The target is a deazaflavin-dependent oxidoreductase of the nitroreductase family, from Chloroflexota, and the sequence used may be a single domain of it. Its binding site combines a stretch of strand with nearby helices and loops rich in aromatic residues.

Target sequence: MAKTHKVPLFVHLGNMLTLTLLRAGFKLVGPFIFFGNYPMYLLTVRGRKSGQPRTVALAIIERDGKRYVGSVYGIVDWVRNLRAAKEAILTRGRRTETVNVRELPQKEAALVLREDVKDGNPFARSYGVTADSSLEEFERTVLTHPIFLVESK

The starting design was a 77-residue minibinder with three helices: FTKEEEQFAYAISFAKEAILDEEPNAQNLYMAHDILEPGLETKDPLLREISKIMYKEWKEKYKEVEEYEKKKEEEEQ

Predicted complex (target, then binder):
Amino acid sequence: MAKTHKVPLFVHLGNMLTLTLLRAGFKLVGPFIFFGNYPMYLLTVRGRKSGQPRTVALAIIERDGKRYVGSVYGIVDWVRNLRAAKEAILTRGRRTETVNVRELPQKEAALVLREDVKDGNPFARSYGVTADSSLEEFERTVLTHPIFLVESK
Amino acid sequence: FTKEEEQFAYAISFAKEAILDEEPNAQNLYMAHDILEPGLETKDPLLREISKIMYKEWKEKYKEVEEYEKKKEEEEQ
Repeated sequence: MAKTHKVPLFVHLGNMLTLTLLRAGFKLVGPFIFFGNYPMYLLTVRGRKSGQPRTVALAIIERDGKRYVGSVYGIVDWVRNLRAAKEAILTRGRRTETVNVRELPQKEAALVLREDVKDGNPFARSYGVTADSSLEEFERTVLTHPIFLVESK
Repeated sequence: FTKEEEQFAYAISFAKEAILDEEPNAQNLYMAHDILEPGLETKDPLLREISKIMYKEWKEKYKEVEEYEKKKEEEEQ
């Protein structure tokens, strides 16, 4: 569909709330943490067909000096694009970084996810696992929720 | 504002952008749901009503994004 959506009532109410908070001195823009201490990044990857950059918000697993990008919601467009491009731009605050990625093998991905879930990953439910899930369950989960290792260029 | 109100304000702004995005963006839309869900149960009646309105609009956008993702899965198989 090429036509624009009507502006619904919630957009108007949301704008009013945003303006009220800004007038009170609250800053609502930027790469703020909104799940406790779990940092949020923007990931930008070119579309595999269009070539146009596409940006998503996601959390990155940081462990033992390494960073991993998990596909919390399964294989959606950014995952498909990242598999094709094998590189992306990570943004946090005012810092940007161009990175390469490598998709982890199943067993390695399962271990990374399991340790992160044991550490309190707030998206464990969206992955469909708990800290008590078996390693076999994690191995099944990562087949539809790939995990990528972030590598410096 | 309290820490909870500040986090809710961020959630509203993020969810608004995810819902209004003209290109389907499943990652941001699903993230918006996870961020909005606590607002549906807040004790603040104004914030609860705003969350309910946004969730209604989220559900309509969700149908569009789900259809897009199903089409993309079929194209890659």

The structures and binding effects described here were inferred by computation, and none was observed in an experiment. In the starting model, the binder's second helix lay against the target's strand around A57 and its aromatic residues Y73, W78 and F123.

## Round 1: N25E/I50Y

N25E/I50Y ranked higher than the start and became the best design so far. In the loop before helix 2, N25 had hydrogen bonded to the backbone of target T55. E25 instead formed a salt bridge with target R54 and touched V56, despite the nearby negative charge of D77. On helix 3, Y50 reached target V11 and N15, where isoleucine had made no lasting contact. The binder also moved, and either substitution could have supplied the gain.

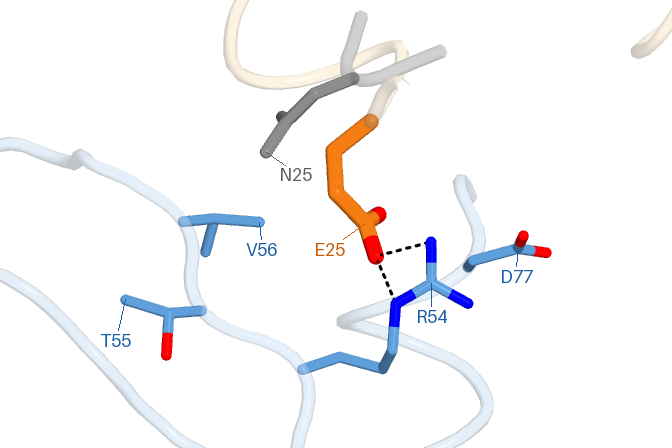
N25E is shown with the old side chain in gray, the new one in orange, and target R54, T55, V56 and D77 in blue. These views use one predicted model apiece and draw its polar contacts as dashes; the discussion ignores those that don't recur across predictions.

## Round 2: N28D/E57D

N28D/E57D left the ranking essentially unchanged and was not kept. On helix 2, D28 preserved the hydrogen bond to the backbone of target A57 but gave up T55 and V56. On helix 3, the shorter D57 no longer reached target H5. These contacts may have mattered little, or a new salt bridge between binder E37 and target R125 may have offset their loss.

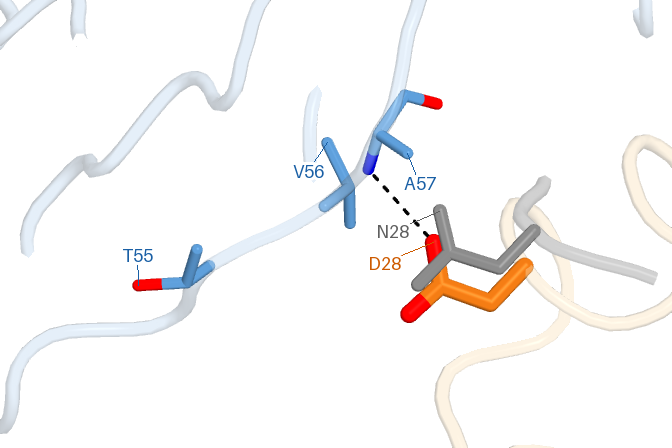
N28D is shown beside target T55, V56 and A57.

## Round 3: Y30I/Y50S

Y30I/Y50S was predicted to bind worse than the best design so far. Binder Y30 had rested against target Y73, while binder Y50 had touched target V11 and hydrogen bonded to N15. Removing the rings plausibly cost packing, but the variant could not be placed reliably, so its contacts offer no explanation.

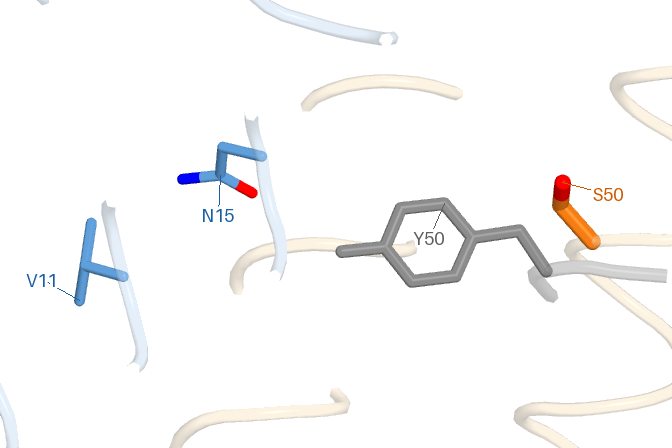
Y50S is shown with target V11 and N15.

## Round 4: Y10K/E25S

Y10K/E25S brought a predicted loss. On helix 1, Y10 had lain against target F26 and F32, an oily setting unlikely to suit lysine. Serine at binder position 25 could not reproduce the salt bridge to target R54. Both explanations are tentative, since the modelled complex was uncertain.

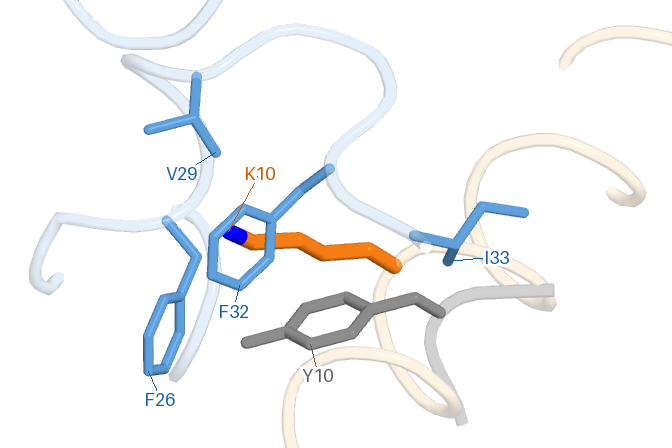
Y10K is shown near target F26, V29, F32 and I33, with the variant overlaid on the earlier design's pose.

## Round 5: Q7F/Q27Y

Q7F/Q27Y ranked far lower. Binder Q7 had only grazed target I33 and F35, but binder Q27 had nestled among target V56, Y73 and W78, hydrogen bonding to W78 and the backbone of A57. A bulky tyrosine would probably struggle to match that amide's fit. No dependable pose emerged, however, and neither substitution was tested alone.

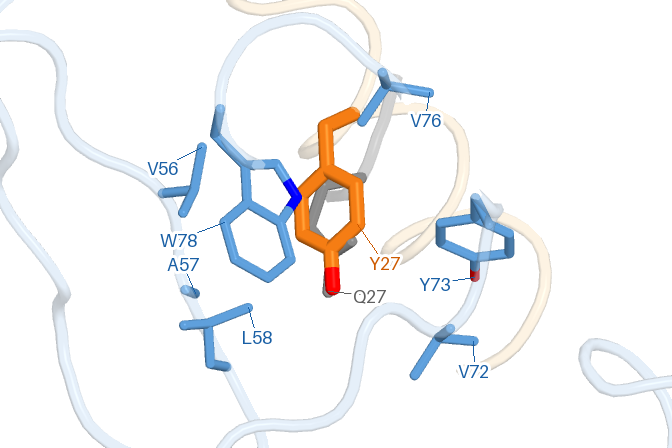
Q27Y is shown among target residues including V56, A57, Y73 and W78.

## Round 6: F8L/P38M

F8L/P38M was predicted to bind more tightly, and both substitutions were carried forward. Neither original residue had engaged the target consistently. Now L8 on helix 1 met target F35, and M38 on helix 2 lay against target F35, P122 and F123. As the binder resettled, its Q7 and A11 also gathered around target F35, although some contacts disappeared, including that of binder Y50 with target V11. Better coverage of this hydrophobic patch is a likely reason for the pair's gain, and removing a helical proline may have helped too.

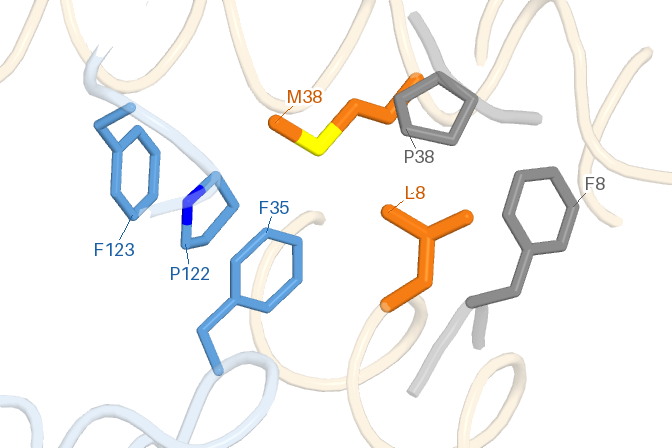
P38M and F8L are shown with target F35, P122 and F123.

## Round 7: F1M/E25S

By the score, F1M/E25S was inferior to the new best design. At the binder's tip, M1 brushed target N15, whereas F1 had had no regular partner. Binder S25 lost the salt bridge to target R54 and only skimmed V56, and the binder changed position. The missing charge pair looked the likelier cause, though this round alone could not establish that.

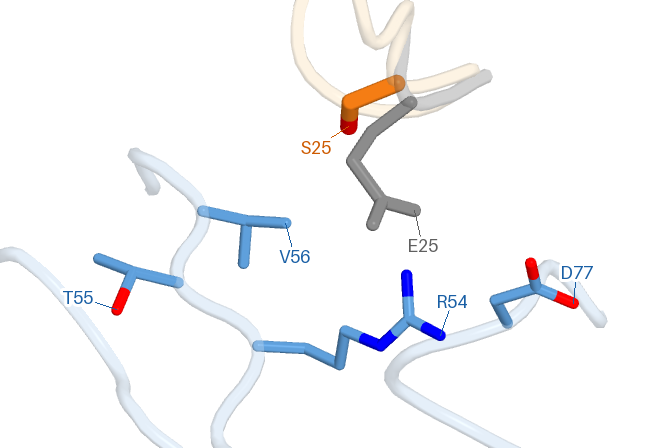
E25S is shown beside target R54, T55, V56 and D77.

## Round 8: F14I

F14I was predicted to bind more weakly. From helix 1, F14 had spanned target F32 and A57, linking a loop to the strand. Isoleucine met target I33 instead, and the displaced binder lost other contacts with target F32, F35 and F123. A shorter, branched side chain apparently could not fill the space as the flat ring had.

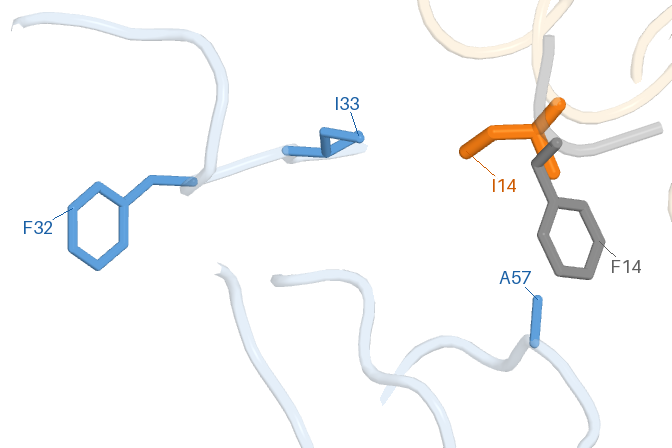
F14I is shown with target F32, I33 and A57.

## Round 9: F1M

F1M alone was superior by the score and joined the best design so far. The binder's placement changed, but neither residue held a persistent contact with the target, so the contacts do not explain the gain. The result does point to E25S as the harmful substitution in round 7.

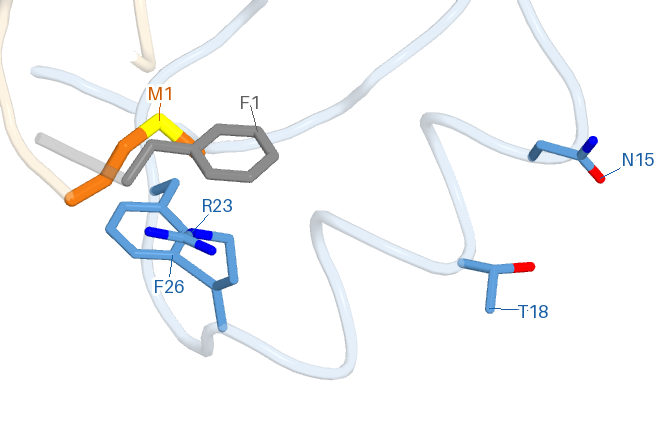
F1M is shown with target N15, T18, R23 and F26.

## Round 10: Q7L/Q27I

Q7L/Q27I produced a large predicted loss. By now binder Q7 lay against target F35 and hydrogen bonded to the backbone of G36, while binder Q27 still bonded to target A57 and W78. Leucine and isoleucine side chains cannot make such bonds, and covering a polar group without giving it a partner is costly. That may explain the result, but the variant's position was too uncertain to confirm it or to divide the blame.

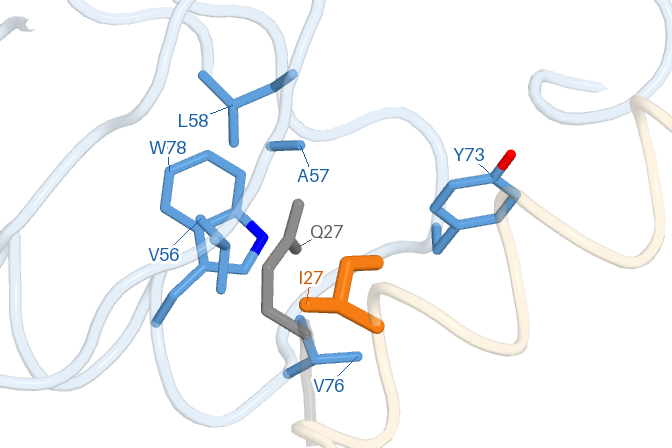
Q27I is shown among target residues including V56, A57, Y73 and W78.

## Round 11: E25T

E25T ranked lower than the best design so far. Threonine kept the contact with target V56 but lost both the packing and the salt bridge with R54. Binder E69 also came close to the similarly charged target D77. Together with the serine result, this suggests that glutamate's reach and charge were what made it useful here.

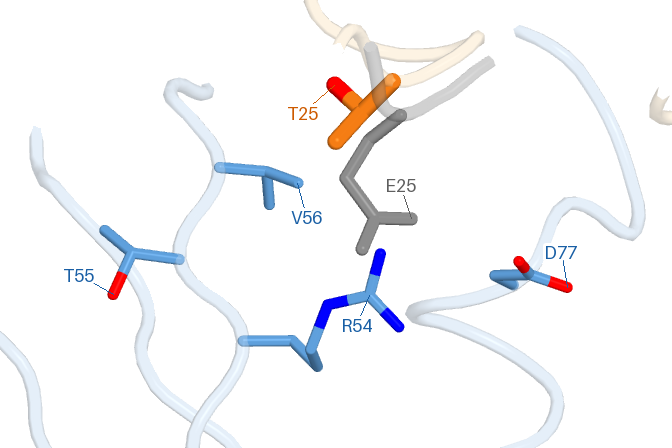
E25T is shown beside target R54, T55, V56 and D77.

## Round 12: E25S/Y50I

E25S/Y50I was predicted to bind far worse. Serine again gave up the salt bridge to target R54. Binder Y50 had no stable target contact by this stage, whereas I50 touched target L19 in an altered pose. Neither that nor a new salt bridge from binder K72 to target D77 rescued the variant. The drop exceeded those of earlier E25S variants, hinting that the tyrosine mattered too.

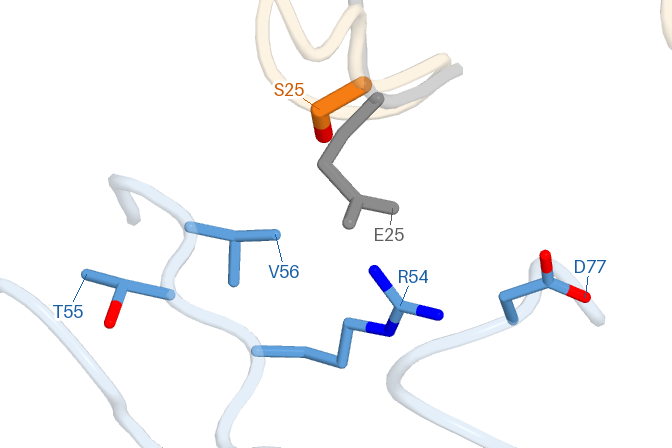
E25S is shown with target R54, T55, V56 and D77.

## Round 13: E6N/Y30K

E6N/Y30K was far inferior by the score. Binder position 6 stayed clear of the target before and after. On helix 2, K30 still lay against target Y73, as the tyrosine had, and even added a backbone hydrogen bond. Yet the binder moved, and helix 1 lost contacts with target F32, F35 and G36. An aromatic ring beside target Y73 may help orient the binder, although an effect of E6N cannot be excluded.

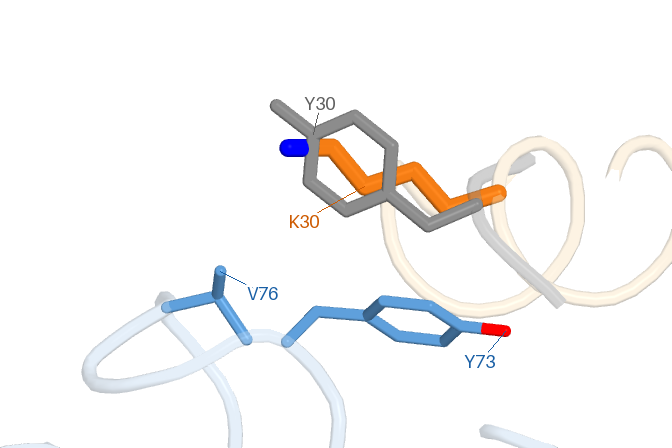
Y30K is shown next to target Y73 and V76.

## Round 14: E17A/I35M

A large predicted loss followed E17A/I35M. On helix 2, I35 had contacted target F32 and F123, while methionine met target F35 instead. On helix 1, A17 lightly touched target L22, where glutamate had had no regular partner. In the rearranged complex, binder L8, M31 and M38 lost contact with target F35, A57 and P122, respectively. New salt bridges from helix 3 seemingly could not make up for this disturbed packing, which either substitution could have caused.

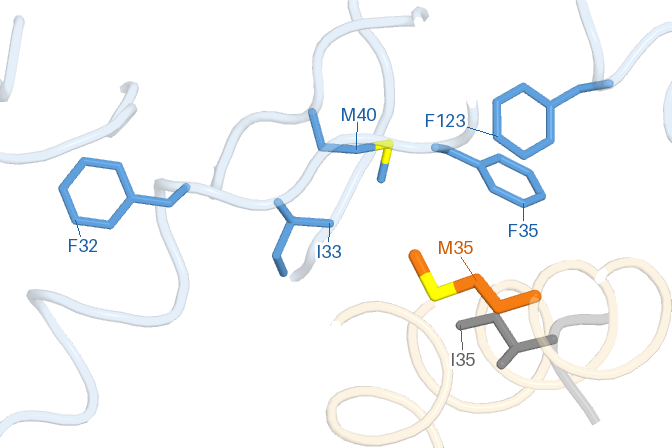
I35M is shown among target F32, I33, F35, M40 and F123.

## Round 15: I12W/D34Y

I12W/D34Y was predicted to bind much more weakly. Binder position 12 did not engage the target with either side chain. On helix 2, D34 had hydrogen bonded to target Y73 and S126, whose hydroxyl groups suit a carboxylate. Tyrosine lost those bonds and leaned on target F35 and F123, while binder Q7 and L8 left that patch as the pose changed. Lost bonds and crowding are plausible causes, but the tryptophan might also have disturbed the binder's own fold.

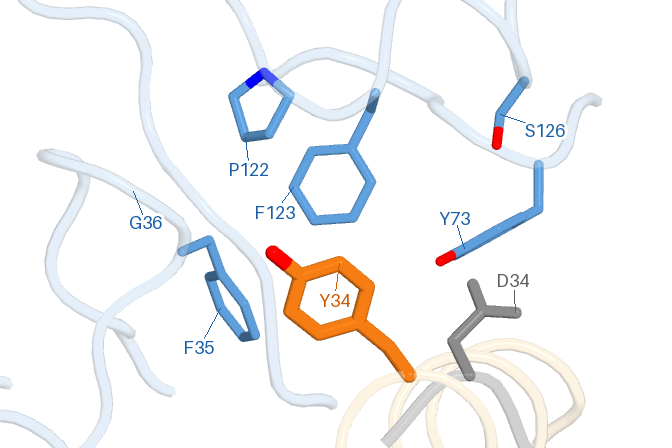
D34Y is shown with target residues including F35, Y73, F123 and S126.

## Round 16: Y50N

Y50N ranked far lower than the best design so far. The tyrosine had no sustained target contact and asparagine only grazed target N15, so local contacts do not account for the drop. The binder did reposition, with helix 1 trading contacts at target F32, F35 and G36 for others at I33 and F34. Binder Y50 may therefore act indirectly, perhaps by supporting the arrangement of the helices.

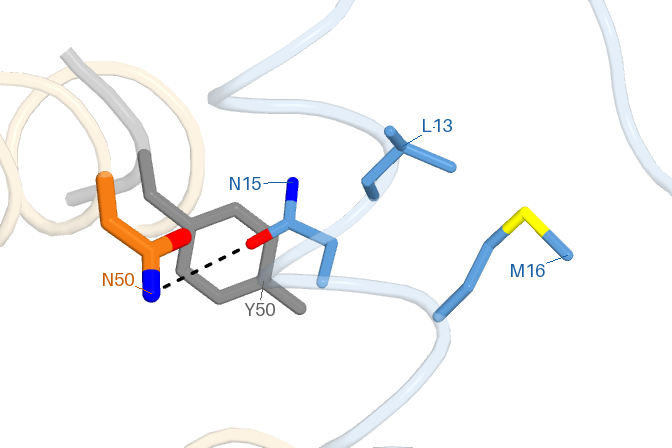
Y50N is shown near target L13, N15 and M16.

## The final design

The best design overall was the round 9 variant, which carried F1M/F8L/N25E/P38M/I50Y. It ranked far higher than the start, and its interface was predicted with confidence.

Final sequence: MTKEEEQLAYAISFAKEAILDEEPEAQNLYMAHDILEMGLETKDPLLREYSKIMYKEWKEKYKEVEEYEKKKEEEEQ

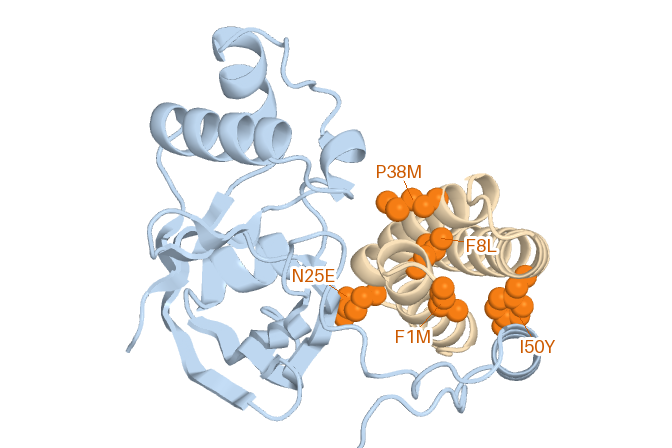
The final complex is shown with the target in pale blue, the binder in pale orange, and side chains that differ from the start as orange spheres.

## What this target wants

The predictions favor hydrophobic coverage of target F32, F35, P122 and F123, supplied by binder L8, A11, I35 and M38 and an aromatic ring at position 14. Binder M31, never varied, sat centrally among target M40, A57, L58, Y73 and F123.

They also favor well-matched polar side chains on the binder: glutamate at 25 for target R54, glutamine at 27 for target A57 and W78, aspartate at 34 for target Y73 and S126, and glutamine at 7 for target G36. Tyrosine at binder position 30 appears to suit target Y73. The evidence for positions 7, 8, 27, 30, 34, 35 and 38 came only from paired substitutions, so it is less certain. Binder M1 and Y50 were preferred even without lasting target contacts.

The predictions argue against short neutral residues at binder position 25, giving up the rings at 14, 30 or 50, and replacing the hydrogen-bonding side chains at 27 or 34 with bulky or oily ones.